Engineer: How does a small helical binder grip a surface that is mostly greasy but has charges along its edge? That is the problem at this site on a TIGR01777 family protein from Gammaproteobacteria.

Target: MNYLITGGTGLIGSATCQQLQAAGHTVMVLSRNRDKVYQRCGLSVVAITDLNEIGHAEQVDIVINLAGAPVADARWSKHRKKELEQSRIALTESLVDWIAQRDKKPSSLISGSAVGWYGDQGDTILTETSGYNDEYAHQLCERWEQAALKAQAYGVRVCIVRTGLVIANGGFLNRMLLPFKLGIGGRIADGKQYMPWIHHNDIVNLFIFLSKKPEAQGVFNGTAPAPATNAEFTQTLAEALHRPAVLPVPACVLKLALGEMSELLLGGQRALPAKAQQIGFEFLYTDLHNALTTTLKQA

Starting 79-residue minibinder: MSLEELIKKLVKEFKNNPDARQLLQAIVYRYQFIKEDSDPEDVEEEMEEVFEEAEKMVGKGDPKVVKAIKKIFKEYLKQ

Here is the predicted structure of the unmutated complex.
Amino acid sequence: MNYLITGGTGLIGSATCQQLQAAGHTVMVLSRNRDKVYQRCGLSVVAITDLNEIGHAEQVDIVINLAGAPVADARWSKHRKKELEQSRIALTESLVDWIAQRDKKPSSLISGSAVGWYGDQGDTILTETSGYNDEYAHQLCERWEQAALKAQAYGVRVCIVRTGLVIANGGFLNRMLLPFKLGIGGRIADGKQYMPWIHHNDIVNLFIFLSKKPEAQGVFNGTAPAPATNAEFTQTLAEALHRPAVLPVPACVLKLALGEMSELLLGGQRALPAKAQQIGFEFLYTDLHNALTTTLKQA
Amino acid sequence: MSLEELIKKLVKEFKNNPDARQLLQAIVYRYQFIKEDSDPEDVEEEMEEVFEEAEKMVGKGDPKVVKAIKKIFKEYLKQ
């Protein structure tokens, strides 16, 4: 099959490209940086910088849309929020416009979102039918999802993946390591907020699974079936690193350091992968300790 | 001395001062999460706020903590 991937140089995207190539699929990656595409995805991918490089008669069967500027790389100034929106919403709108203009349309669009769509919901168990709290993260994700869902008007099967906190050698996990390595790790606030984690291999497998499952449509939580509280996550990470985690991180400390972006760490979602499990997706990693220890050994 | 090495040294120095160590947490979280260039004026203003809050929380009447925070601030700006 012929895949078009956005965000192919990112954590999820590059591994997705590699797995699809290993399975004998043709992979095209849309990115501003061709050299980075070859570095991250391999020399066998087709790197493009503009959708119009795809010939009118070229077949694209499946689109996987993973592009977006990192949410947690800068404080959420007005300028930064524009970057987060432009790199997700405007790009997704352009992608759907391009799909609409194709003579032969892709059969499927598998598009990213995040558990931030739910906002902070405390202990409430969240499935794909649950409501939300109206926070900036919800507004960003909602617009992002709605942009992708417009492809349905052209007969394209759309899946939305609300990705949890990816446990990988990179990204979110790597940003958490230094406090623990320095001996000043600890639970965040009271540690009761849920961290809906997912192992890197499982989120990559989920995107590929949905791309091949013609009955799958709509929203899917990309989270492991056993979400952990921050206290549980903190203890498990500390044990895996063989480091202490006895100095709690007060909410005021995070707000001082990170501003509004601190909401990503102070809030939580007790999210379950109800639809993915209902359609037969099997997780490789359901135990947080195993997910963390396996990932940290690779680092 | 790198910022990480400086912070590691100060964590040991302040082993009996949880408030100072929590301020070091704030600095480490900011360092690990805030990676992209901000307007340099914004960075300096934000770090001055951290310094002022540290003086209110932990450094009032303790010149050793104030001195350490100023050293971290100087080293952070070099990064």
């Amino acid at each position: 099959m012929n895949y078009l991937i956005t965000g192919g140089t990112g954590l999820i995207g590059s591994a997705t490209c590699q797995q699809l190539q290993a399975a004998g699929h043709t992979v095209m990656v849309l990115s501003r940086n061709r050299d980075k595409v070859y570095q991250r995805c391999g020399l066998s991918v087709v790197a493009i910088t503009d959708l119009n490089e795809i010939g009118h008669a070229e077949q694209v069967d499946i689109v996987i849309n993973l592009a977006g500027a990192p949410v947690a790389d800068a404080r959420w100034s007005k300028h930064r929020k524009k970057e987060l929106e432009q790199s997700r919403i405007a790009l997704t709108e352009s992608l759907v416009d391009w799909i609409a203009q194709r003579d032969k349309k892709p059969s499927s669009l598998i598009s990213g979102s995040a558990v931030g769509w739910y906002g902070d919901q405390g202990d409430t168990i969240l499935t794909e039918t649950s409501g939300y709290n109206d926070e900036y993260a919800h507004q960003l994700c909602e617009r992002w999802e709605q942009a992708a869902l417009k492809a349905q008007a052209y007969g394209v099967r759309v899946c939305i993946v609300r990705t949890g906190l990816v446990i990988a050698n990179g990204g979110f996990l790597n940003r958490m390591l230094l406090p623990f390595k320095l001996g000043i790790g600890g639970r965040i606030a009271d540690g009761k907020q849920y961290m809906p984690w997912i192992h890197h291999n499982d989120i990559v497998n989920l995107f590929i699974f949905l791309s091949k499952k013609p009955e799958a449509q709509g929203v899917f939580n990309g989270t492991a079936p056993a979400p952990a509280t921050n206290a549980e996550f903190t203890q498990t990470l500390a044990e895996a690193l063989h480091r202490p985690a006895v100095l709690p991180v007060p909410a005021c400390v995070l707000k001082l350091a990170l501003g509004e972006m601190s909401e990503l760490l102070l809030g939580g979602q007790r999210a379950l992968p109800a639809k993915a499990q209902q359609i037969g997706f099997e997780f490789l990693y359901t135990d947080l300790h195993n997910a963390l220890t396996t990932t940290l050994k690779q680092a | 001395m790198s910022l990480e090495e400086l912070i590691k040294k100060l964590v040991k120095e302040f082993k009996n001062n949880p408030d100072a160590r929590q301020l070091l947490q704030a600095i480490v979280y900011r360092y690990q999460f805030i990676k992209e260039d901000s307007d340099p004026e914004d960075v300096e203003e934000e770090m001055e706020e951290v310094f002022e809050e540290a003086e209110k929380m932990v450094g009032k009447g303790d010149p050793k903590v104030v001195k350490a925070i100023k050293k971290i601030f100087k080293e952070y700006l070099k990064q």

Analyst: It needs to cover exposed leucines, valines and prolines while accommodating arginines and exposed backbone, and this binder does so mainly with its second helix. Every structure and outcome here is a model's prediction, untested by experiment. Each step is compared with the reference, the best design so far.

Engineer: True or false: methionine in place of Gln22, on that helix, would boost affinity.

Analyst: False; predicted affinity stays level, so the reference stands. Gln22 lies against the target's Leu247 and Pro250 and hydrogen-bonds to its Pro248 backbone. Methionine trades these for the target's Val253, apparently an even exchange.

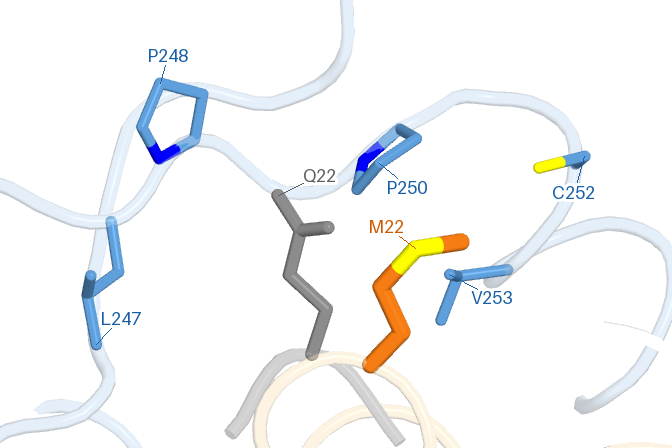
Methionine in place of Gln22 near Leu247, Pro248, Pro250 and Val253, with the old side chain gray, the new one orange and target residues blue. Here and below, any dashes link polar atoms that lie close in one sampled model; a bond that most other predictions lack is treated as absent in the text.

Engineer: Is valine in place of Ile34, in the loop after that helix, predicted to strengthen or weaken binding?

Analyst: Neither, and we keep isoleucine. It rests on the target's Ala74, Arg75 and Leu258, which the shorter valine only grazes, so that packing seems to contribute little.

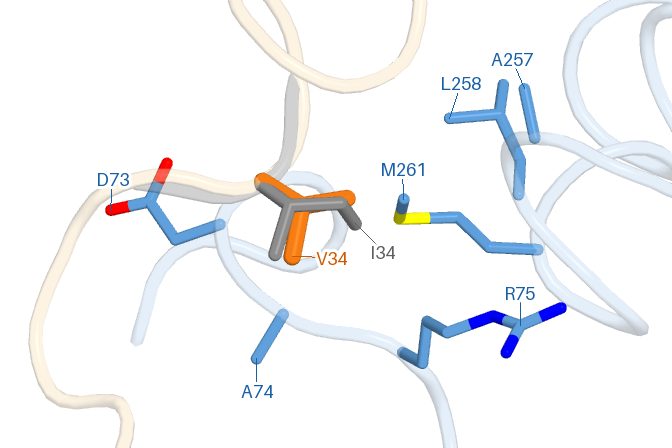
Valine in place of Ile34 near the target's Ala74, Arg75 and Leu258.

Engineer: Does glutamate in place of Lys8, on the first helix, improve or worsen binding?

Analyst: It looks neutral in the model and is not kept. Both side chains touch the target's Leu182, probably through their carbon stems, leaving the charge unimportant.

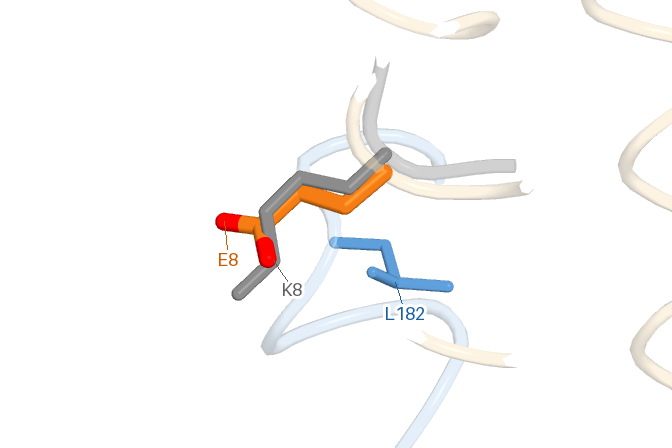
Glutamate in place of Lys8 beside the target's Leu182.

Engineer: Take histidine in place of Glu4, phenylalanine in place of Leu24 and glutamate in place of Tyr29. How does that stack up against the reference?

Analyst: Far behind in predicted binding, so it is dropped. No reliable bound arrangement emerges. In the reference, Glu4 touches the target's Leu178, Leu24 skims its Ile184, and Tyr29 nestles among its Pro179, Val249 and Leu254. Burying a charge in that greasy patch is a plausible cause, but the changes cannot be separated.

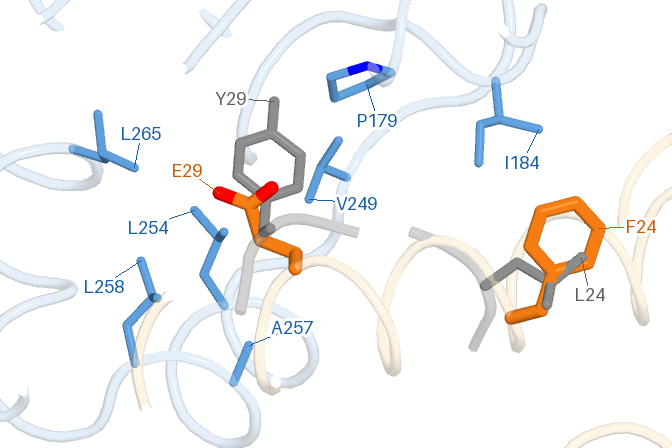
Glutamate in place of Tyr29 and phenylalanine in place of Leu24, laid onto the earlier design's pose near the target's Pro179, Ile184, Val249 and Leu254.

Engineer: True or false: arginine in place of the loop's Lys35 would raise affinity.

Analyst: False; computed affinity holds steady, and lysine stays. Lysine hardly reaches the target's Asp73, whereas arginine contacts its Asp73, Ala74 and Arg80 and forms a salt bridge with its Glu83. Repulsion from Arg80 may cancel the gain.

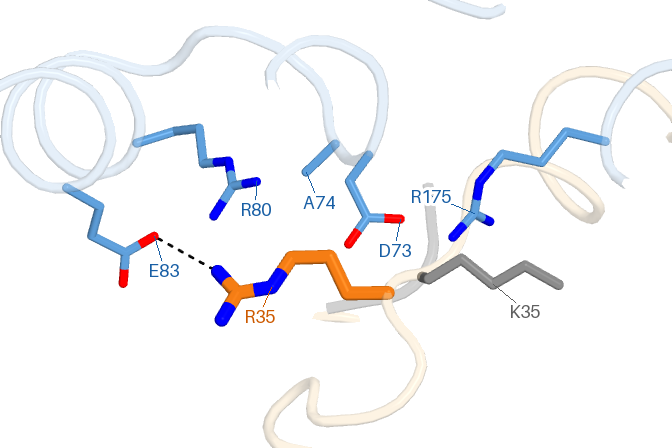
Arginine in place of Lys35 among the target's Asp73, Ala74, Arg80 and Glu83.

Engineer: Would asparagine in place of Leu24, on the second helix, strengthen or weaken binding?

Analyst: It is predicted to weaken it, so leucine remains. Either residue merely brushes the target's Ile184, so the contacts explain little. Leucine may support the binder's own fold.

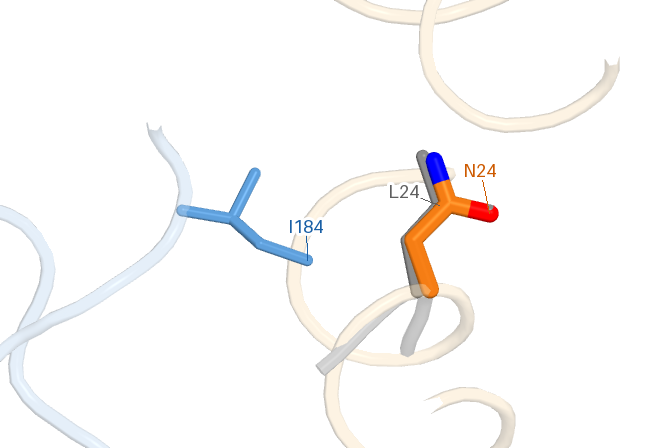
Asparagine in place of Leu24 near the target's Ile184.

Engineer: Can you tell me whether arginine in place of Ala26 improves or worsens binding?

Analyst: The prediction is that it worsens it, and alanine stays. Alanine sits just within reach of the target's Val253 and Ala257; arginine leans on its Leu256. A long, charged side chain probably suits this nonpolar stretch poorly.

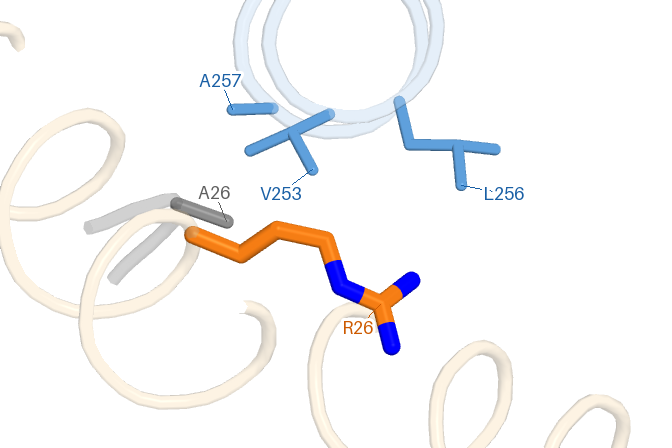
Arginine in place of Ala26 beside the target's Val253, Leu256 and Ala257.

Engineer: How does the variant with alanine in place of Gln32, proline in place of Glu36 and leucine in place of Val50 compare?

Analyst: It is predicted to be ahead and becomes the reference. Gln32 lies against the target's Arg175 and Leu178; alanine keeps Leu178 and hydrogen-bonds to Arg175 through its backbone. In the loop, proline removes a negative charge near the target's Asp73 and rests on Arg175. On the third helix, leucine covers the target's Leu256, as valine does. Less repulsion could help, but no single change can take the credit.

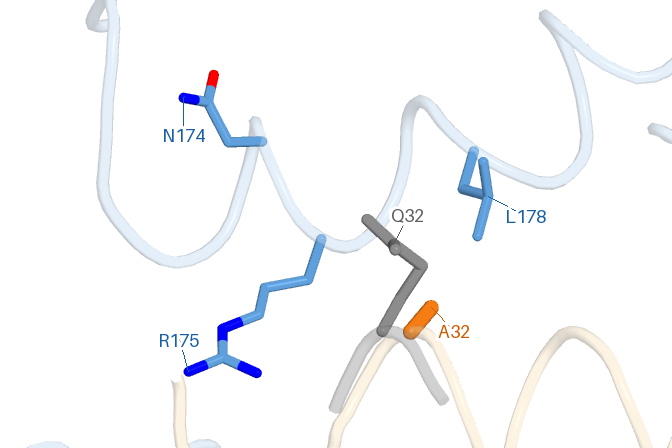
Alanine in place of Gln32 near the target's Asn174, Arg175 and Leu178.

Engineer: True or false: affinity rises with leucine in place of Val11, arginine in place of Leu24, phenylalanine in place of Tyr29 and threonine in place of Glu49.

Analyst: False; predicted affinity goes down, and none is kept. Leu11 loses valine's contact with the target's Ile184, which Arg24, like leucine, only skims. Phe29 keeps tyrosine's nonpolar partners, while Thr49 gives up a salt bridge to the target's Arg75. The lost contacts could matter, as could replacing Leu24, which is already unfavorable with asparagine.

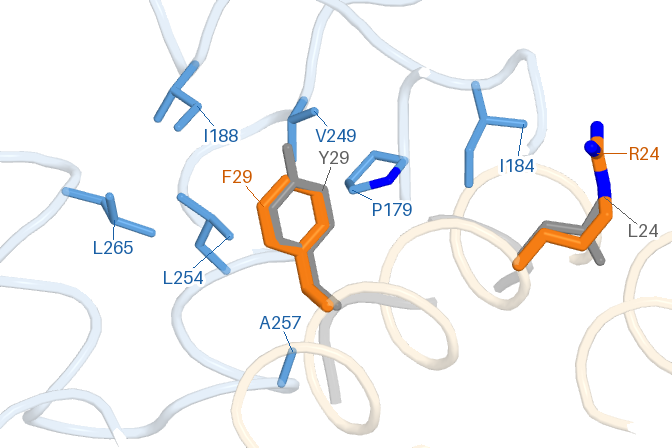
Phenylalanine in place of Tyr29 and arginine in place of Leu24 near the target's Pro179, Ile184, Val249 and Leu254.

Engineer: Do methionine in place of Lys35, alanine in place of Pro36 and tyrosine in place of Leu50 together strengthen or weaken binding?

Analyst: They are predicted to weaken it and are discarded. In this reference, Lys35 contacts the target's Asp73, including a hydrogen bond between backbones, and Pro36 meets its Arg175. Neither replacement holds a lasting contact, while Tyr50 still covers the target's Leu256. That suggests a loosened loop, though the tyrosine may share the blame.

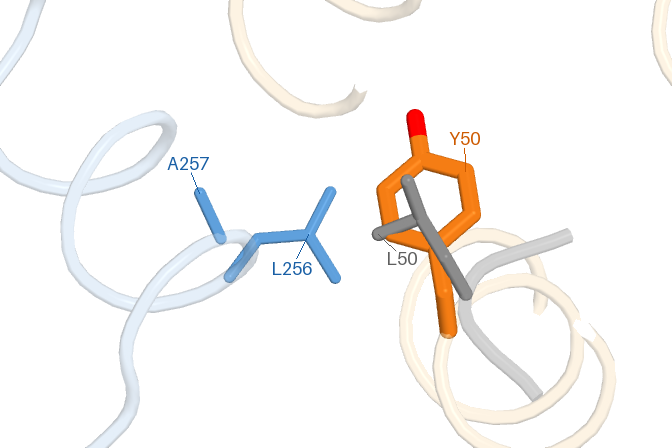
Tyrosine in place of Leu50 beside the target's Leu256 and Ala257.

Engineer: Does methionine in place of Ile34 improve or worsen binding?

Analyst: It improves predicted binding and is carried forward. Residue 34 now hydrogen-bonds through its backbone to the target's Arg175 with either side chain. Elsewhere, the binder's Ile7 picks up the target's Leu182 while the binder's Met57 leaves the target's Leu256. These contacts offer no clear explanation.

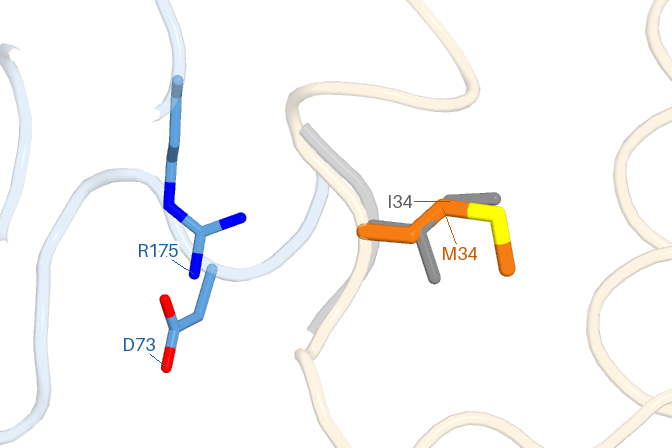
Methionine in place of Ile34 near the target's Asp73 and Arg175.

Engineer: Where do threonine in place of Ser2, glycine in place of Ala26, leucine in place of Pro63 and arginine in place of Lys70 leave us against the reference?

Analyst: Ahead, by prediction, so this is the new reference. Positions 2, 63 and 70 have no persistent target contact before or after. Gly26, like alanine, only grazes the target's Val253 and Ala257. Nearby, the binder's Gln22 regains a hydrogen bond to the target's Pro248 backbone, and Gln25 switches from that backbone to the target's Ile184 backbone. Glycine may let the helix settle, which would fit arginine's poor showing there, but its effect is not isolated.

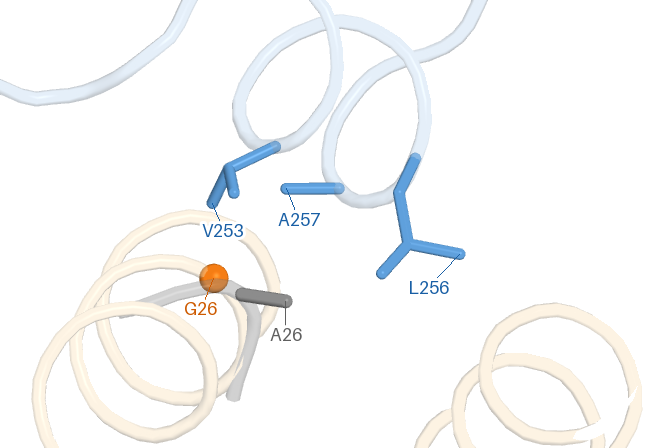
Glycine in place of Ala26 near the target's Val253, Leu256 and Ala257.

Engineer: True or false: threonine in place of Gln25 would boost affinity.

Analyst: False; modelled affinity falls, and glutamine stays. Its amide hydrogen-bonds to the target's backbone at Ile184 and Leu247. Threonine keeps the packing against the target's Ile184 and Val249 and adds its Val253, but loses the bonds, presumably being too short. The binder's Gln22 also loses its hydrogen bond.

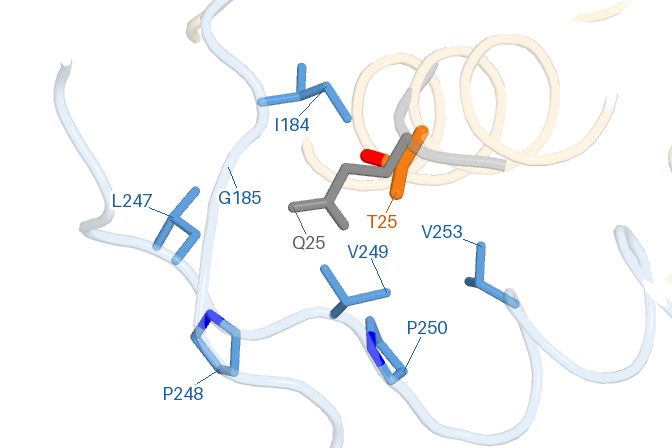
Threonine in place of Gln25 near the target's Ile184, Leu247, Val249 and Val253.

Engineer: Would methionine in place of Ile7, tyrosine in place of Gln22 and methionine in place of Arg30 strengthen or weaken binding?

Analyst: They are predicted to weaken it greatly, so the reference holds. Met7 keeps isoleucine's contact with the target's Leu182. Tyr22 touches the target's Pro250 and Val253 but loses its Leu247 and the bond to its Pro248. Arg30, despite lying against the target's like-charged Arg75, hydrogen-bonds to the target's Leu256 and Ala257 backbone; methionine merely touches Ala257. Since Gln22's bond is dispensable in the earlier methionine variant, I suspect the loss of Arg30, though tyrosine's bulk could also matter.

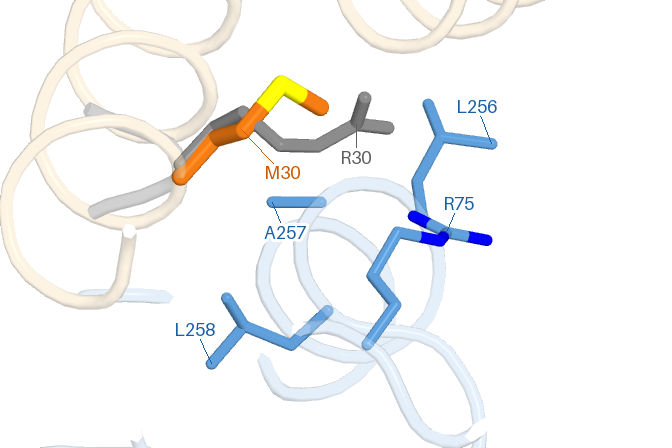
Methionine in place of Arg30 near the target's Arg75, Leu256 and Ala257.

Engineer: Does leucine in place of Met47, on the third helix, improve or worsen binding?

Analyst: Neither; it is computed to be neutral, and methionine stays. Neither residue holds any contact with the target.

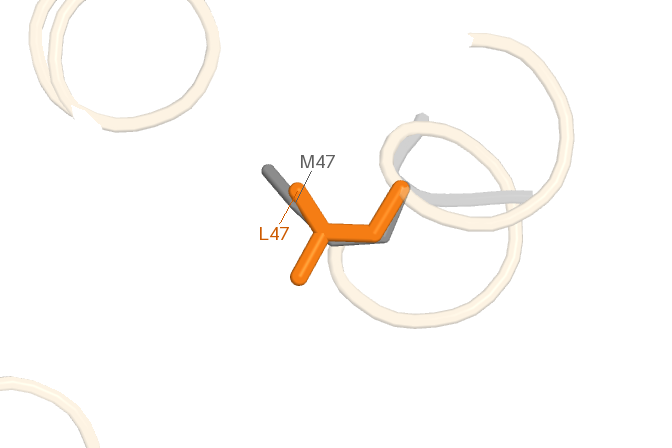
Leucine in place of Met47, with no target residue close enough to draw.

Engineer: Which design is best overall?

Analyst: The one carrying Thr2, Gly26, Ala32, Met34, Pro36, Leu50, Leu63 and Arg70. It is predicted to bind far better than the start, with a confidently modelled interface.

Final sequence: MTLEELIKKLVKEFKNNPDARQLLQGIVYRYAFMKPDSDPEDVEEEMEELFEEAEKMVGKGDLKVVKAIRKIFKEYLKQ

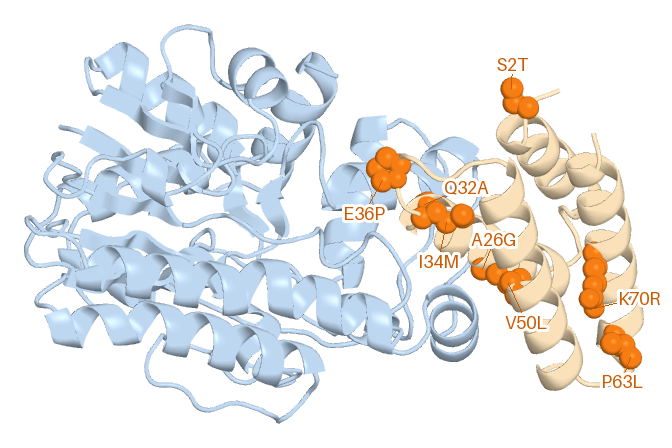
The final complex, with the target pale blue, the binder pale orange and side chains that differ from the start as orange spheres.

Engineer: So what does this target want from a binder?

Analyst: The predictions favor nonpolar cover from the second helix: Val28 over the target's Leu178, Pro179 and Leu182, an aromatic ring at 29 against its Val249 and Leu254, and Phe33 by its Phe172, Leu258 and Met261. The binder's Ile7 and Val11 extend that cover.

They also favor long hydrogen-bond donors, Gln25 and probably Arg30, reaching the target's backbone, and acidic Glu46 and Glu49 facing its Arg75. The best design pairs small residues at 26 and 32 with a Met34, Lys35, Pro36 loop beside the target's Asp73 and Arg175, though among these only Met34 shows a gain on its own.

They argue against shortening Gln25, putting a large charged residue at 26, making Leu24 polar and, less certainly, placing a charge at 29 or stripping the hydrogen bonds from position 30.